# Designing a minibinder against a bacterial DUF1491 protein

The target is a bacterial protein containing a DUF1491 domain, and the sequence used here may cover only that domain.

Target sequence: MIIELKSEILINAGIRAAERNFTNAYVTKRGDSEAGAIFVKVDTLDGYAKLFTRNLKYDLINENDVVEFVNLYPDKKLQNIDIDKRITKEIQIDSDCWIVEIEDKEGRNPFQNLNC

The site includes a target helix bearing Arg86, Lys89, Glu90 and Ile93, loops around Leu56 and Leu72, and an acidic patch formed by Asp32, Glu34, Asp94 and Asp96. The binder, 66 residues long, meets it with two helices, their connecting loop and its N-terminal segment.

Starting design: QRYLFIDPERLPPDEQELFRRERPRFRELVRELGLLDAASAETEAQAFERYFRRQLAKYRRARRRQ

Co-folded model of the target and the binder:
Amino acid sequence: MIIELKSEILINAGIRAAERNFTNAYVTKRGDSEAGAIFVKVDTLDGYAKLFTRNLKYDLINENDVVEFVNLYPDKKLQNIDIDKRITKEIQIDSDCWIVEIEDKEGRNPFQNLNC
Amino acid sequence: QRYLFIDPERLPPDEQELFRRERPRFRELVRELGLLDAASAETEAQAFERYFRRQLAKYRRARRRQ
């Protein structure tokens, strides 16, 4: 009943979404293709960045998986170095995570509401 | 609660044991690394869900290779 979308499929969908919006996006670290955690760094090109992660839930009412990306620091502007330190900690916890880097002056994340 | 990622009571017994073992290990890692500071919007439960999904996938893969 519960079907988890494979991480690599979601990564590929997100890169395609970035391409459609003319947004530079790179996979800077590959992870586990099936279940790797996903972190998306959005460099706002002013020395700061945002960090998003995949929030996978099962909706008990609609009986489907819900895939969304959430901003880990929604109320604070962090420098690139501080975002990179957080990413390093996540890799130390689990080395099989995916890291995507996006460049966007407005801090948009094309991965935000993917439907696959 | 409207959403559910992992209900440990629905897992097979060996995977329930994995859940019980990994939860305190993850809490120690969070504490040691200072992963979740005051600026982070993510709860420890949300971070653990992400971590446990990874451990479960690794466990299931290793089980299949036996």
């Amino acid at each position: 009943m519960i079907i988890e979308l494979k991480s690599e499929i979601l990564i590929n969908a997100g890169i395609r979404a970035a391409e459609r919006n003319f947004t530079n996006a790179y996979v800077t670290k590959r992870g586990d293709s099936e279940a790797g955690a996903i972190f998306v760094k959005v460099d706002t090109l002013d020395g700061y960045a945002k960090l998003f992660t995949r929030n996978l839930k099962y909706d008990l009412i609609n009986e489907n998986d819900v895939v969304e990306f959430v901003n880990l620091y929604p109320d604070k502007k962090l420098q690139n170095i501080d975002i990179d330190k957080r990413i390093t900690k996540e890799i130390q916890i689990d080395s099989d995570c995916w890291i995507v880097e996006i460049e966007d002056k407005e801090g948009r994340n094309p991965f935000q509401n993917l439907n696959c | 609660q409207r959403y559910l990622f992992i209900d440990p009571e629905r897992l097979p017994p060996d995977e329930q044991e994995l859940f019980r073992r990994e939860r305190p290990r993850f809490r120690e890692l969070v504490r040691e690394l200072g992963l979740l500071d005051a600026a982070s919007a993510e709860t420890e439960a949300q971070a653990f869900e992400r971590y446990f999904r990874r451990q479960l996938a690794k466990y299931r893969r290793a089980r299949r290779r036996q």

All structures and binding effects described here come from computation rather than measurement. Each step makes one change to the current lead, the best design up to that point.

## Step 1: Arg50Phe

Arg50, in the binder's second helix, rests against target Thr53 and forms a salt bridge with Glu90, although it also lies near the like-charged Arg86. Our calculations indicate that Arg50Phe disfavors complex formation, so the starting design remains the current lead.

The phenylalanine touches target Thr53 and Asn55 but cannot pair with Glu90. Losing that attraction probably outweighs any relief from the repulsion with Arg86.

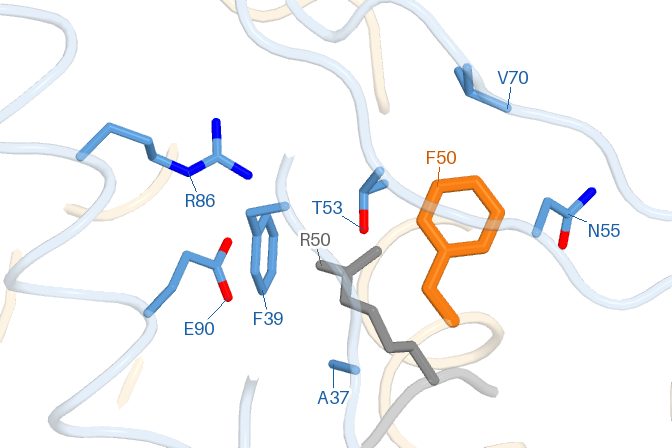
Arg50Phe, with the old side chain in gray, the new one in orange, and target residues including Thr53, Asn55, Arg86 and Glu90 in blue. Each close-up shows one of several predicted models, with close polar atoms joined by dashes; some don't hold up in repeat predictions, and the text doesn't count them.

## Step 2: Leu4Phe

Leu4, in the binder's N-terminal segment, touches target Leu60 and shares a backbone hydrogen bond with Tyr58. For Leu4Phe, predicted binding is about steady, and the change is not kept.

The ring lies against target Leu56 and Lys57, and both earlier contacts disappear. One set of interactions seems to substitute for the other.

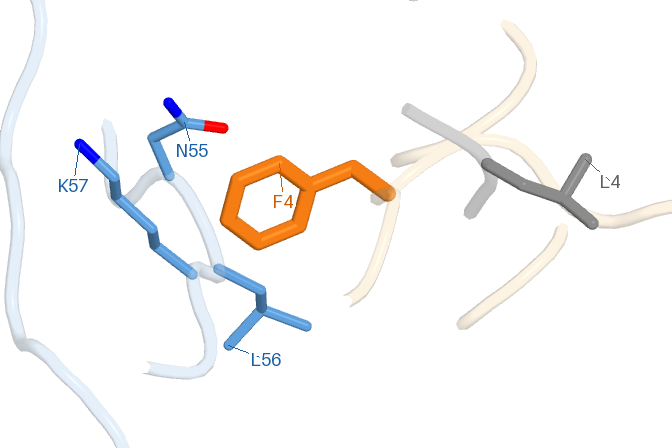
Leu4Phe beside target Asn55, Leu56 and Lys57, with the old binder overlaid on the new pose.

## Step 3: Tyr3Pro

The neighboring binder residue, Tyr3, lies against target Lys57, Asp59 and Val66. In this model, Tyr3Pro appears to leave the binder better at binding the target, and the variant becomes the current lead.

Proline makes no lasting target contact here, and binder Arg2 loses its salt bridge to target Asp59 and its backbone hydrogen bond to Leu60. Elsewhere, binder Ala39 and Arg54 reach target Lys76 and Asp32, respectively. These contacts do not readily explain the gain, though proline may usefully restrict a flexible backbone.

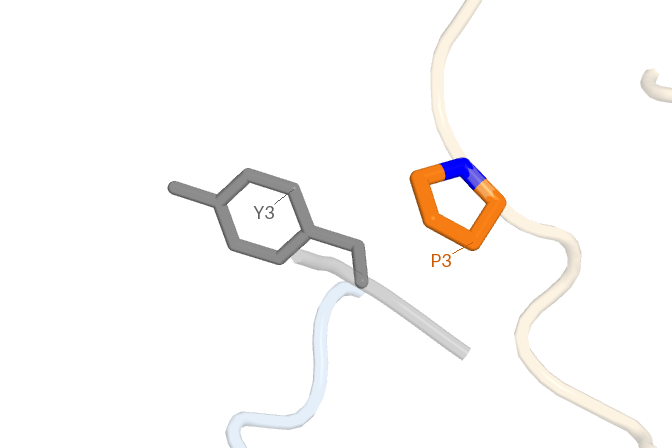
Tyr3Pro, with the old binder overlaid on the new pose and no target residue near enough to draw.

## Step 4: Arg50Tyr

In the current lead, binder Arg50 touches target Ala37 and Phe39 and still pairs with Glu90. When it comes to Arg50Tyr, predicted binding gets worse, so arginine stays.

The tyrosine settles against target Leu56 and the binder shifts, losing the hydrogen bond from its Gly34 backbone to target Lys89. As with phenylalanine, a neutral ring seems a poor substitute for the positive charge, even with a hydroxyl added.

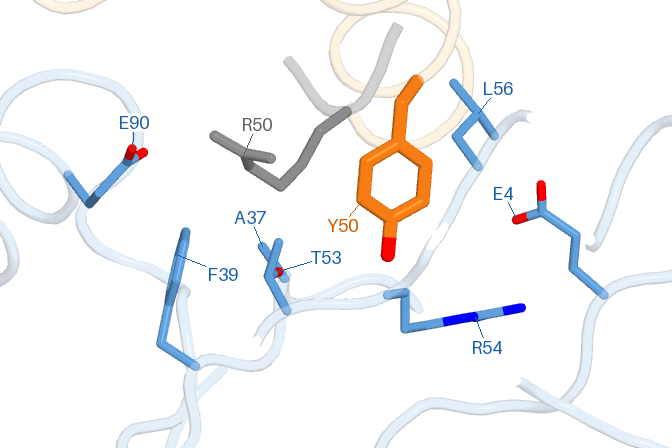
Arg50Tyr among target residues including Ala37, Phe39, Leu56 and Glu90.

## Step 5: Leu33Ser

Leu33, in the binder's first helix, nestles against target Gln92 and Ile93 while its backbone hydrogen bonds to Lys89. Versus the current lead, Leu33Ser is predicted to bind worse and is set aside.

Serine touches only target Lys89, without the hydrogen bond. It is probably too small and polar to cover the hydrophobic side chain of Ile93.

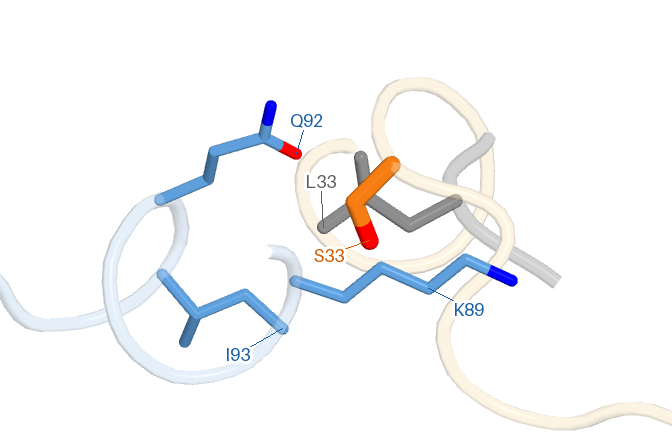
Leu33Ser beside target Lys89, Gln92 and Ile93.

## Step 6: Phe19Tyr

Phe19, also in the binder's first helix, has no persistent contact with the target. Our calculations indicate that Phe19Tyr favors complex formation, and it joins Tyr3Pro in the current lead.

The tyrosine does not engage the target either. Binder Arg53 is no longer close to the like-charged target Arg54, while binder Ala39 loses touch with target Lys76. The benefit may be indirect, but the contacts do not establish its cause.

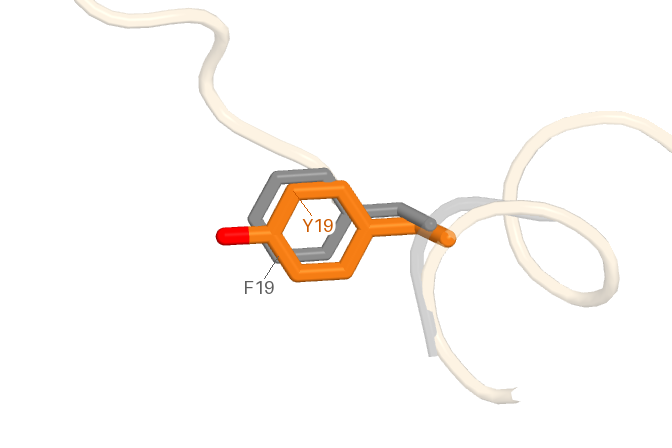
Phe19Tyr, with no target residue near enough to draw.

## Step 7: Ser40Thr

Ser40, in the binder's connecting loop, only grazes target Leu72, Tyr73 and Arg86. For Ser40Thr, computed binding is lower, and serine is retained.

Threonine grazes the same residues, while far along the chain binder Arg64 loses a salt bridge to target Glu34. Local contacts offer no explanation, although a branched side chain may suit the loop's shape less well.

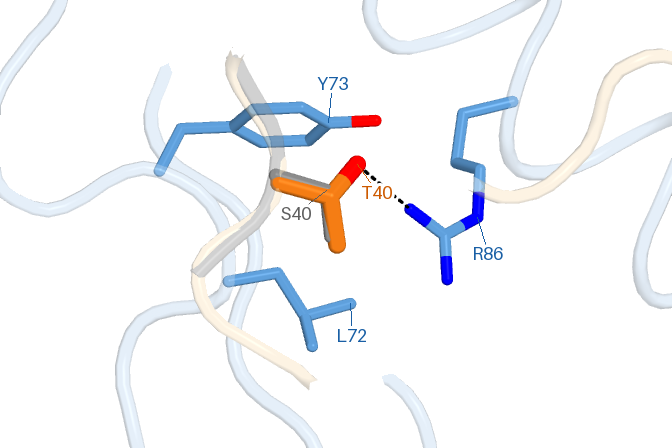
Ser40Thr near target Leu72, Tyr73 and Arg86.

## Step 8: Asp37Tyr

Asp37, in the same binder loop, makes slight contact with target Tyr73. In this model, Asp37Tyr appears to leave the binder much worse at binding the target, and it is discarded.

The tyrosine instead brushes target Arg86, Glu90 and Ile93, and binder Ser40 replaces Ala39 against target Tyr73. The bulky ring may disturb the loop without making a firm contact of its own.

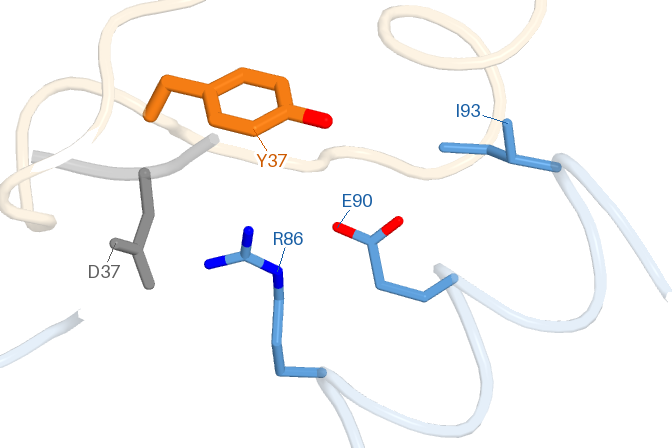
Asp37Tyr near target Arg86, Glu90 and Ile93, with the old binder overlaid on the new pose.

## Step 9: Arg50Leu

Binder Arg50 still lies on target Ala37 and Phe39 and bridges to Glu90. When it comes to Arg50Leu, predicted binding gets far worse, so the current lead stands.

Leucine touches target Leu56, the binder shifts, and its Gly34 again loses the hydrogen bond to target Lys89. Aromatic and aliphatic replacements both fall short, suggesting that arginine's charge and reach help position the binder.

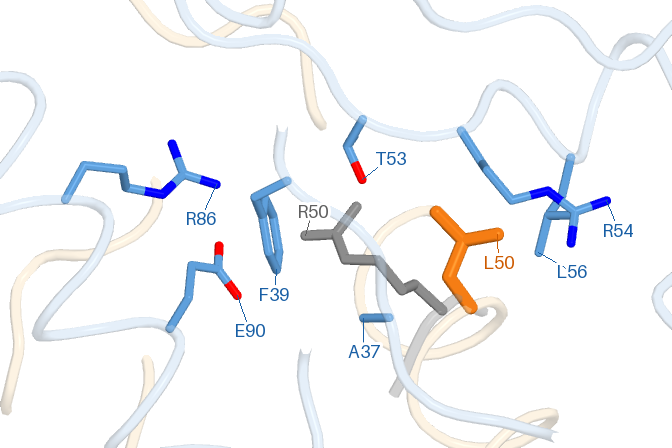
Arg50Leu among target residues including Ala37, Phe39, Leu56 and Glu90.

## Step 10: Glu42Gln

Glu42, in the binder's connecting loop, touches target Leu72 and forms a salt bridge with Arg86, close to the like-charged Glu90. Versus the current lead, Glu42Gln is predicted to bind far worse and is rejected.

Glutamine keeps the contact with target Leu72 but offers Arg86 only a hydrogen bond. Because the two side chains are nearly the same size, the lost charge is the likeliest cause, although contacts along the binder's second helix also rearrange.

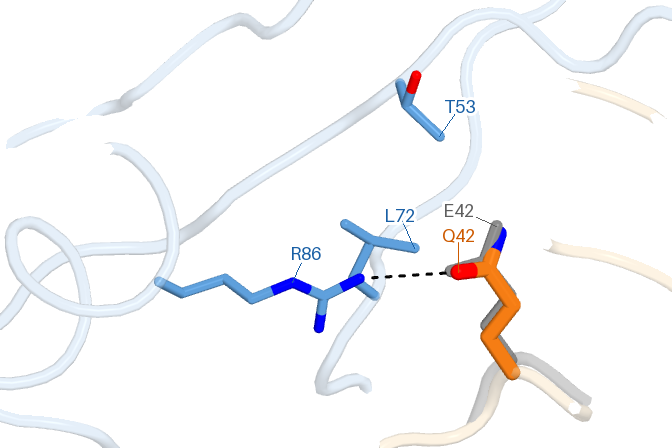
Glu42Gln beside target Thr53, Leu72 and Arg86.

## Step 11: Arg54Tyr

Arg54, in the binder's second helix, touches target Ala35 and forms salt bridges with Asp32, Asp94 and Asp96. Our calculations indicate that Arg54Tyr favors complex formation, and the change enters the current lead.

The ring lies across target Ile3, Ala35, Gly36, Ala37 and Leu56. The binder shifts, bringing its Leu29 onto target Ile93 and its Ala41 onto target Leu72. Covering this largely nonpolar surface is plausibly worth more than the lost salt bridges, for which water competes.

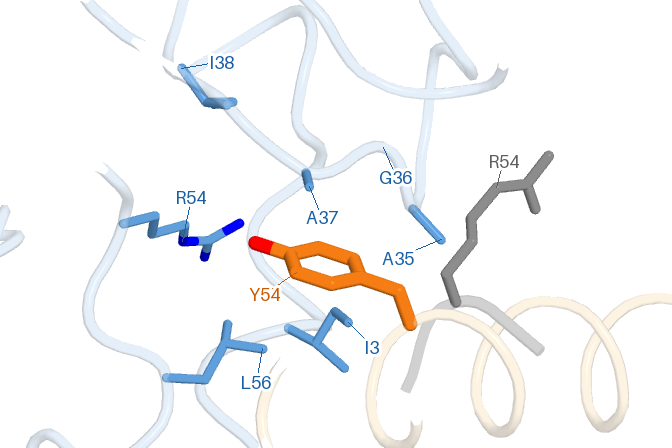
Arg54Tyr with target residues including Ile3, Ala35, Gly36, Ala37 and Leu56.

## Step 12: Lys58Asn

One helical turn further on, binder Lys58 pairs with target Asp94 and Asp96. For Lys58Asn, predicted binding is much lower, and lysine stays.

Asparagine merely skims target Asp32, Ala35 and Asp96, and binder Gln55 loses its hydrogen bond to target Asp94. The acidic patch appears to need a long, positive side chain here, perhaps especially now that binder position 54 is neutral.

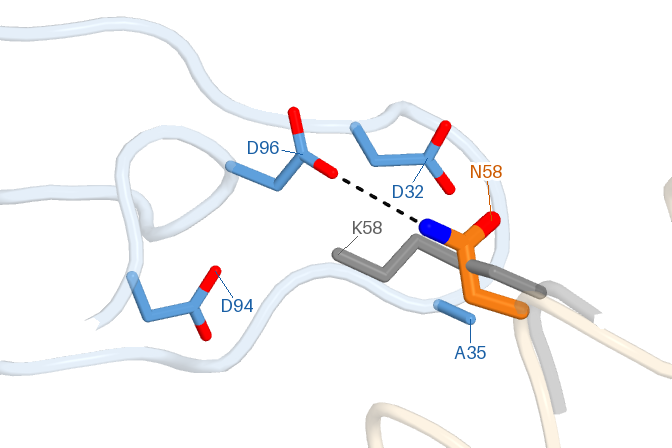
Lys58Asn near target Asp32, Ala35, Asp94 and Asp96.

## Step 13: Leu33Glu

Binder Leu33 now covers target Lys89, Gln92 and Ile93, with its backbone hydrogen bond to Lys89 intact. In this model, Leu33Glu appears to weaken binding, so it is not adopted.

Glutamate keeps both interactions with target Lys89, but forms no salt bridge and lets go of Gln92 and Ile93. Together with the serine result, this points to a preference for hydrophobic bulk.

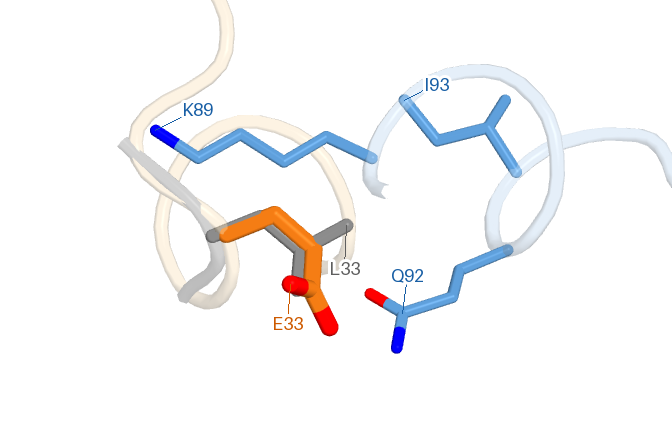
Leu33Glu beside target Lys89, Gln92 and Ile93.

## Step 14: Gly34Ala

Gly34, just after the binder's first helix, hydrogen bonds through its backbone to target Lys89. When it comes to Gly34Ala, predicted binding stays about where it was, and glycine is retained.

Alanine makes the same hydrogen bond. There seems to be room for a methyl group, but nothing for it to gain.

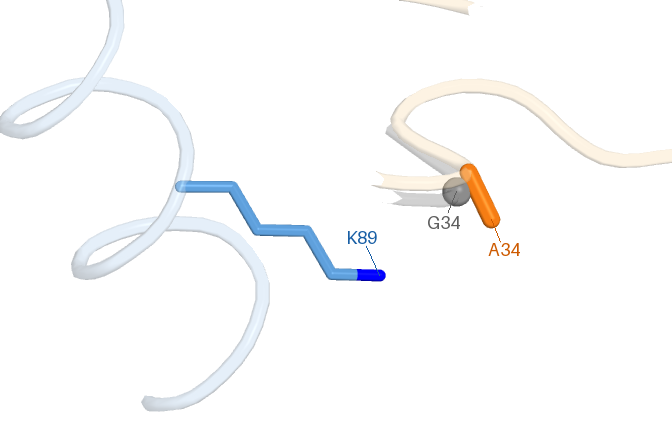
Gly34Ala beside target Lys89.

## Step 15: Glu28Arg

Glu28, in the binder's first helix, has no regular partner on the target. Versus the current lead, Glu28Arg is predicted to bind about equally well and is not carried forward.

Arginine finds no partner either, which probably explains why reversing the charge matters so little. Binder Pro3 and Tyr54 lose contact with target Lys57 and Leu56, respectively, at no evident cost.

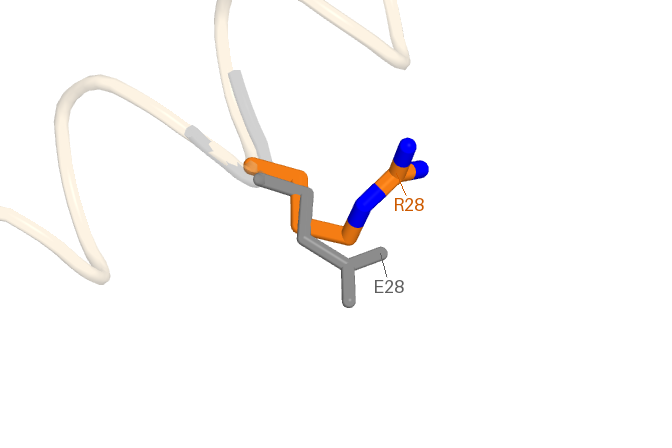
Glu28Arg, with no target residue near enough to draw.

## Step 16: Phe5Met

Phe5, in the binder's N-terminal segment, has no consistent target contact in the current lead. Our calculations indicate that Phe5Met is roughly neutral toward complex formation, so phenylalanine remains.

Methionine likewise makes no lasting contact. Exchanging hydrophobic side chains at this peripheral position seems to leave the interface undisturbed.

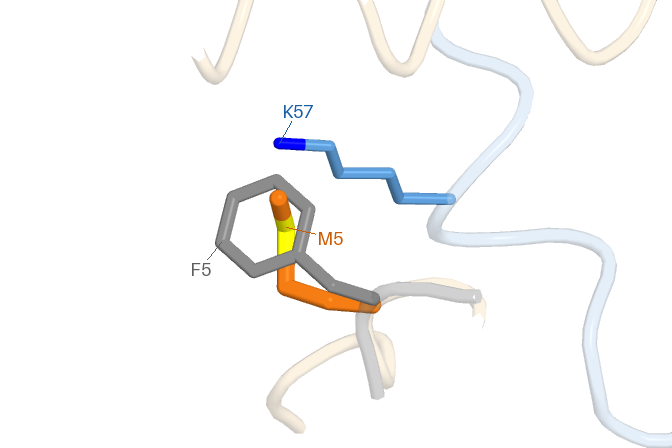
Phe5Met near target Lys57.

## Step 17: Asp37Asn

Back in the connecting loop, binder Asp37 still just brushes target Tyr73. For Asp37Asn, computed binding is essentially steady, and the current lead is unchanged.

Asparagine makes the same light contact. The negative charge therefore looks dispensable here, and the earlier penalty for tyrosine more likely reflects its size or shape.

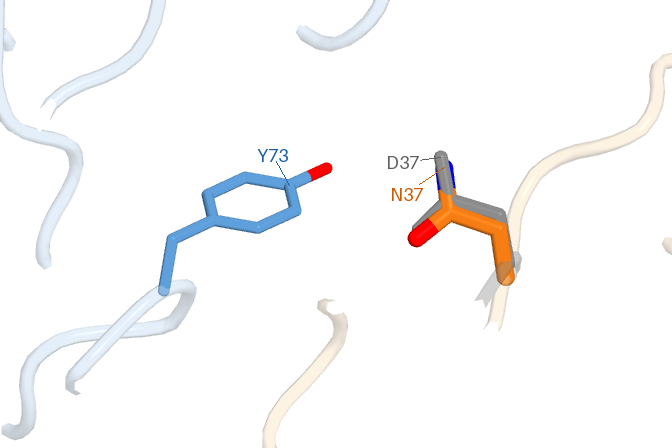
Asp37Asn near target Tyr73.

## What this target wants from a binder

The best design overall is Tyr3Pro+Phe19Tyr+Arg54Tyr, which is predicted to bind far better than the starting design, with a confidently modelled interface.

Final design: QRPLFIDPERLPPDEQELYRRERPRFRELVRELGLLDAASAETEAQAFERYFRYQLAKYRRARRRQ

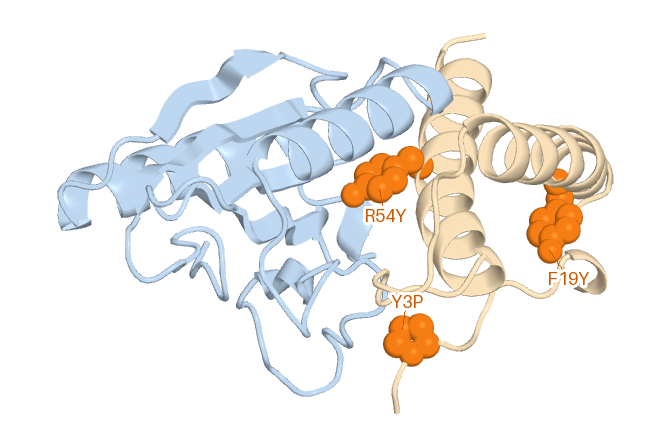
The final complex, with the target in pale blue, the binder in pale orange, and the side chains of Tyr3Pro+Phe19Tyr+Arg54Tyr as orange spheres.

The predictions favor covering two nonpolar areas. Binder Phe26, Leu29, Leu33, Leu35 and Tyr51 gather around target Ile93, with leucine preferred over polar residues at position 33. At binder position 54, a tyrosine ring across target Ile3, Ala35 to Ala37 and Leu56 is preferred to arginine.

They also favor specific charges on the binder: a negative Glu42 facing target Arg86, and a positive Lys58 facing target Asp94 and Asp96. Arginine outperforms every replacement tried at binder position 50, although in the final model it rests on target Phe39 and Thr53 without its earlier bridge to Glu90. Backbone hydrogen bonds from binder Leu33 and Gly34 to target Lys89, and from binder Ala41 to target Leu72, accompany these side-chain contacts.

Away from this core, the predictions favor binder Pro3 and Tyr19 for reasons that remain uncertain, and are indifferent to the changes tried at positions 4, 5, 28 and 34. They argue against neutralizing binder positions 42, 50 or 58, making position 33 polar, or giving the connecting loop a large ring at 37 or a branched side chain at 40.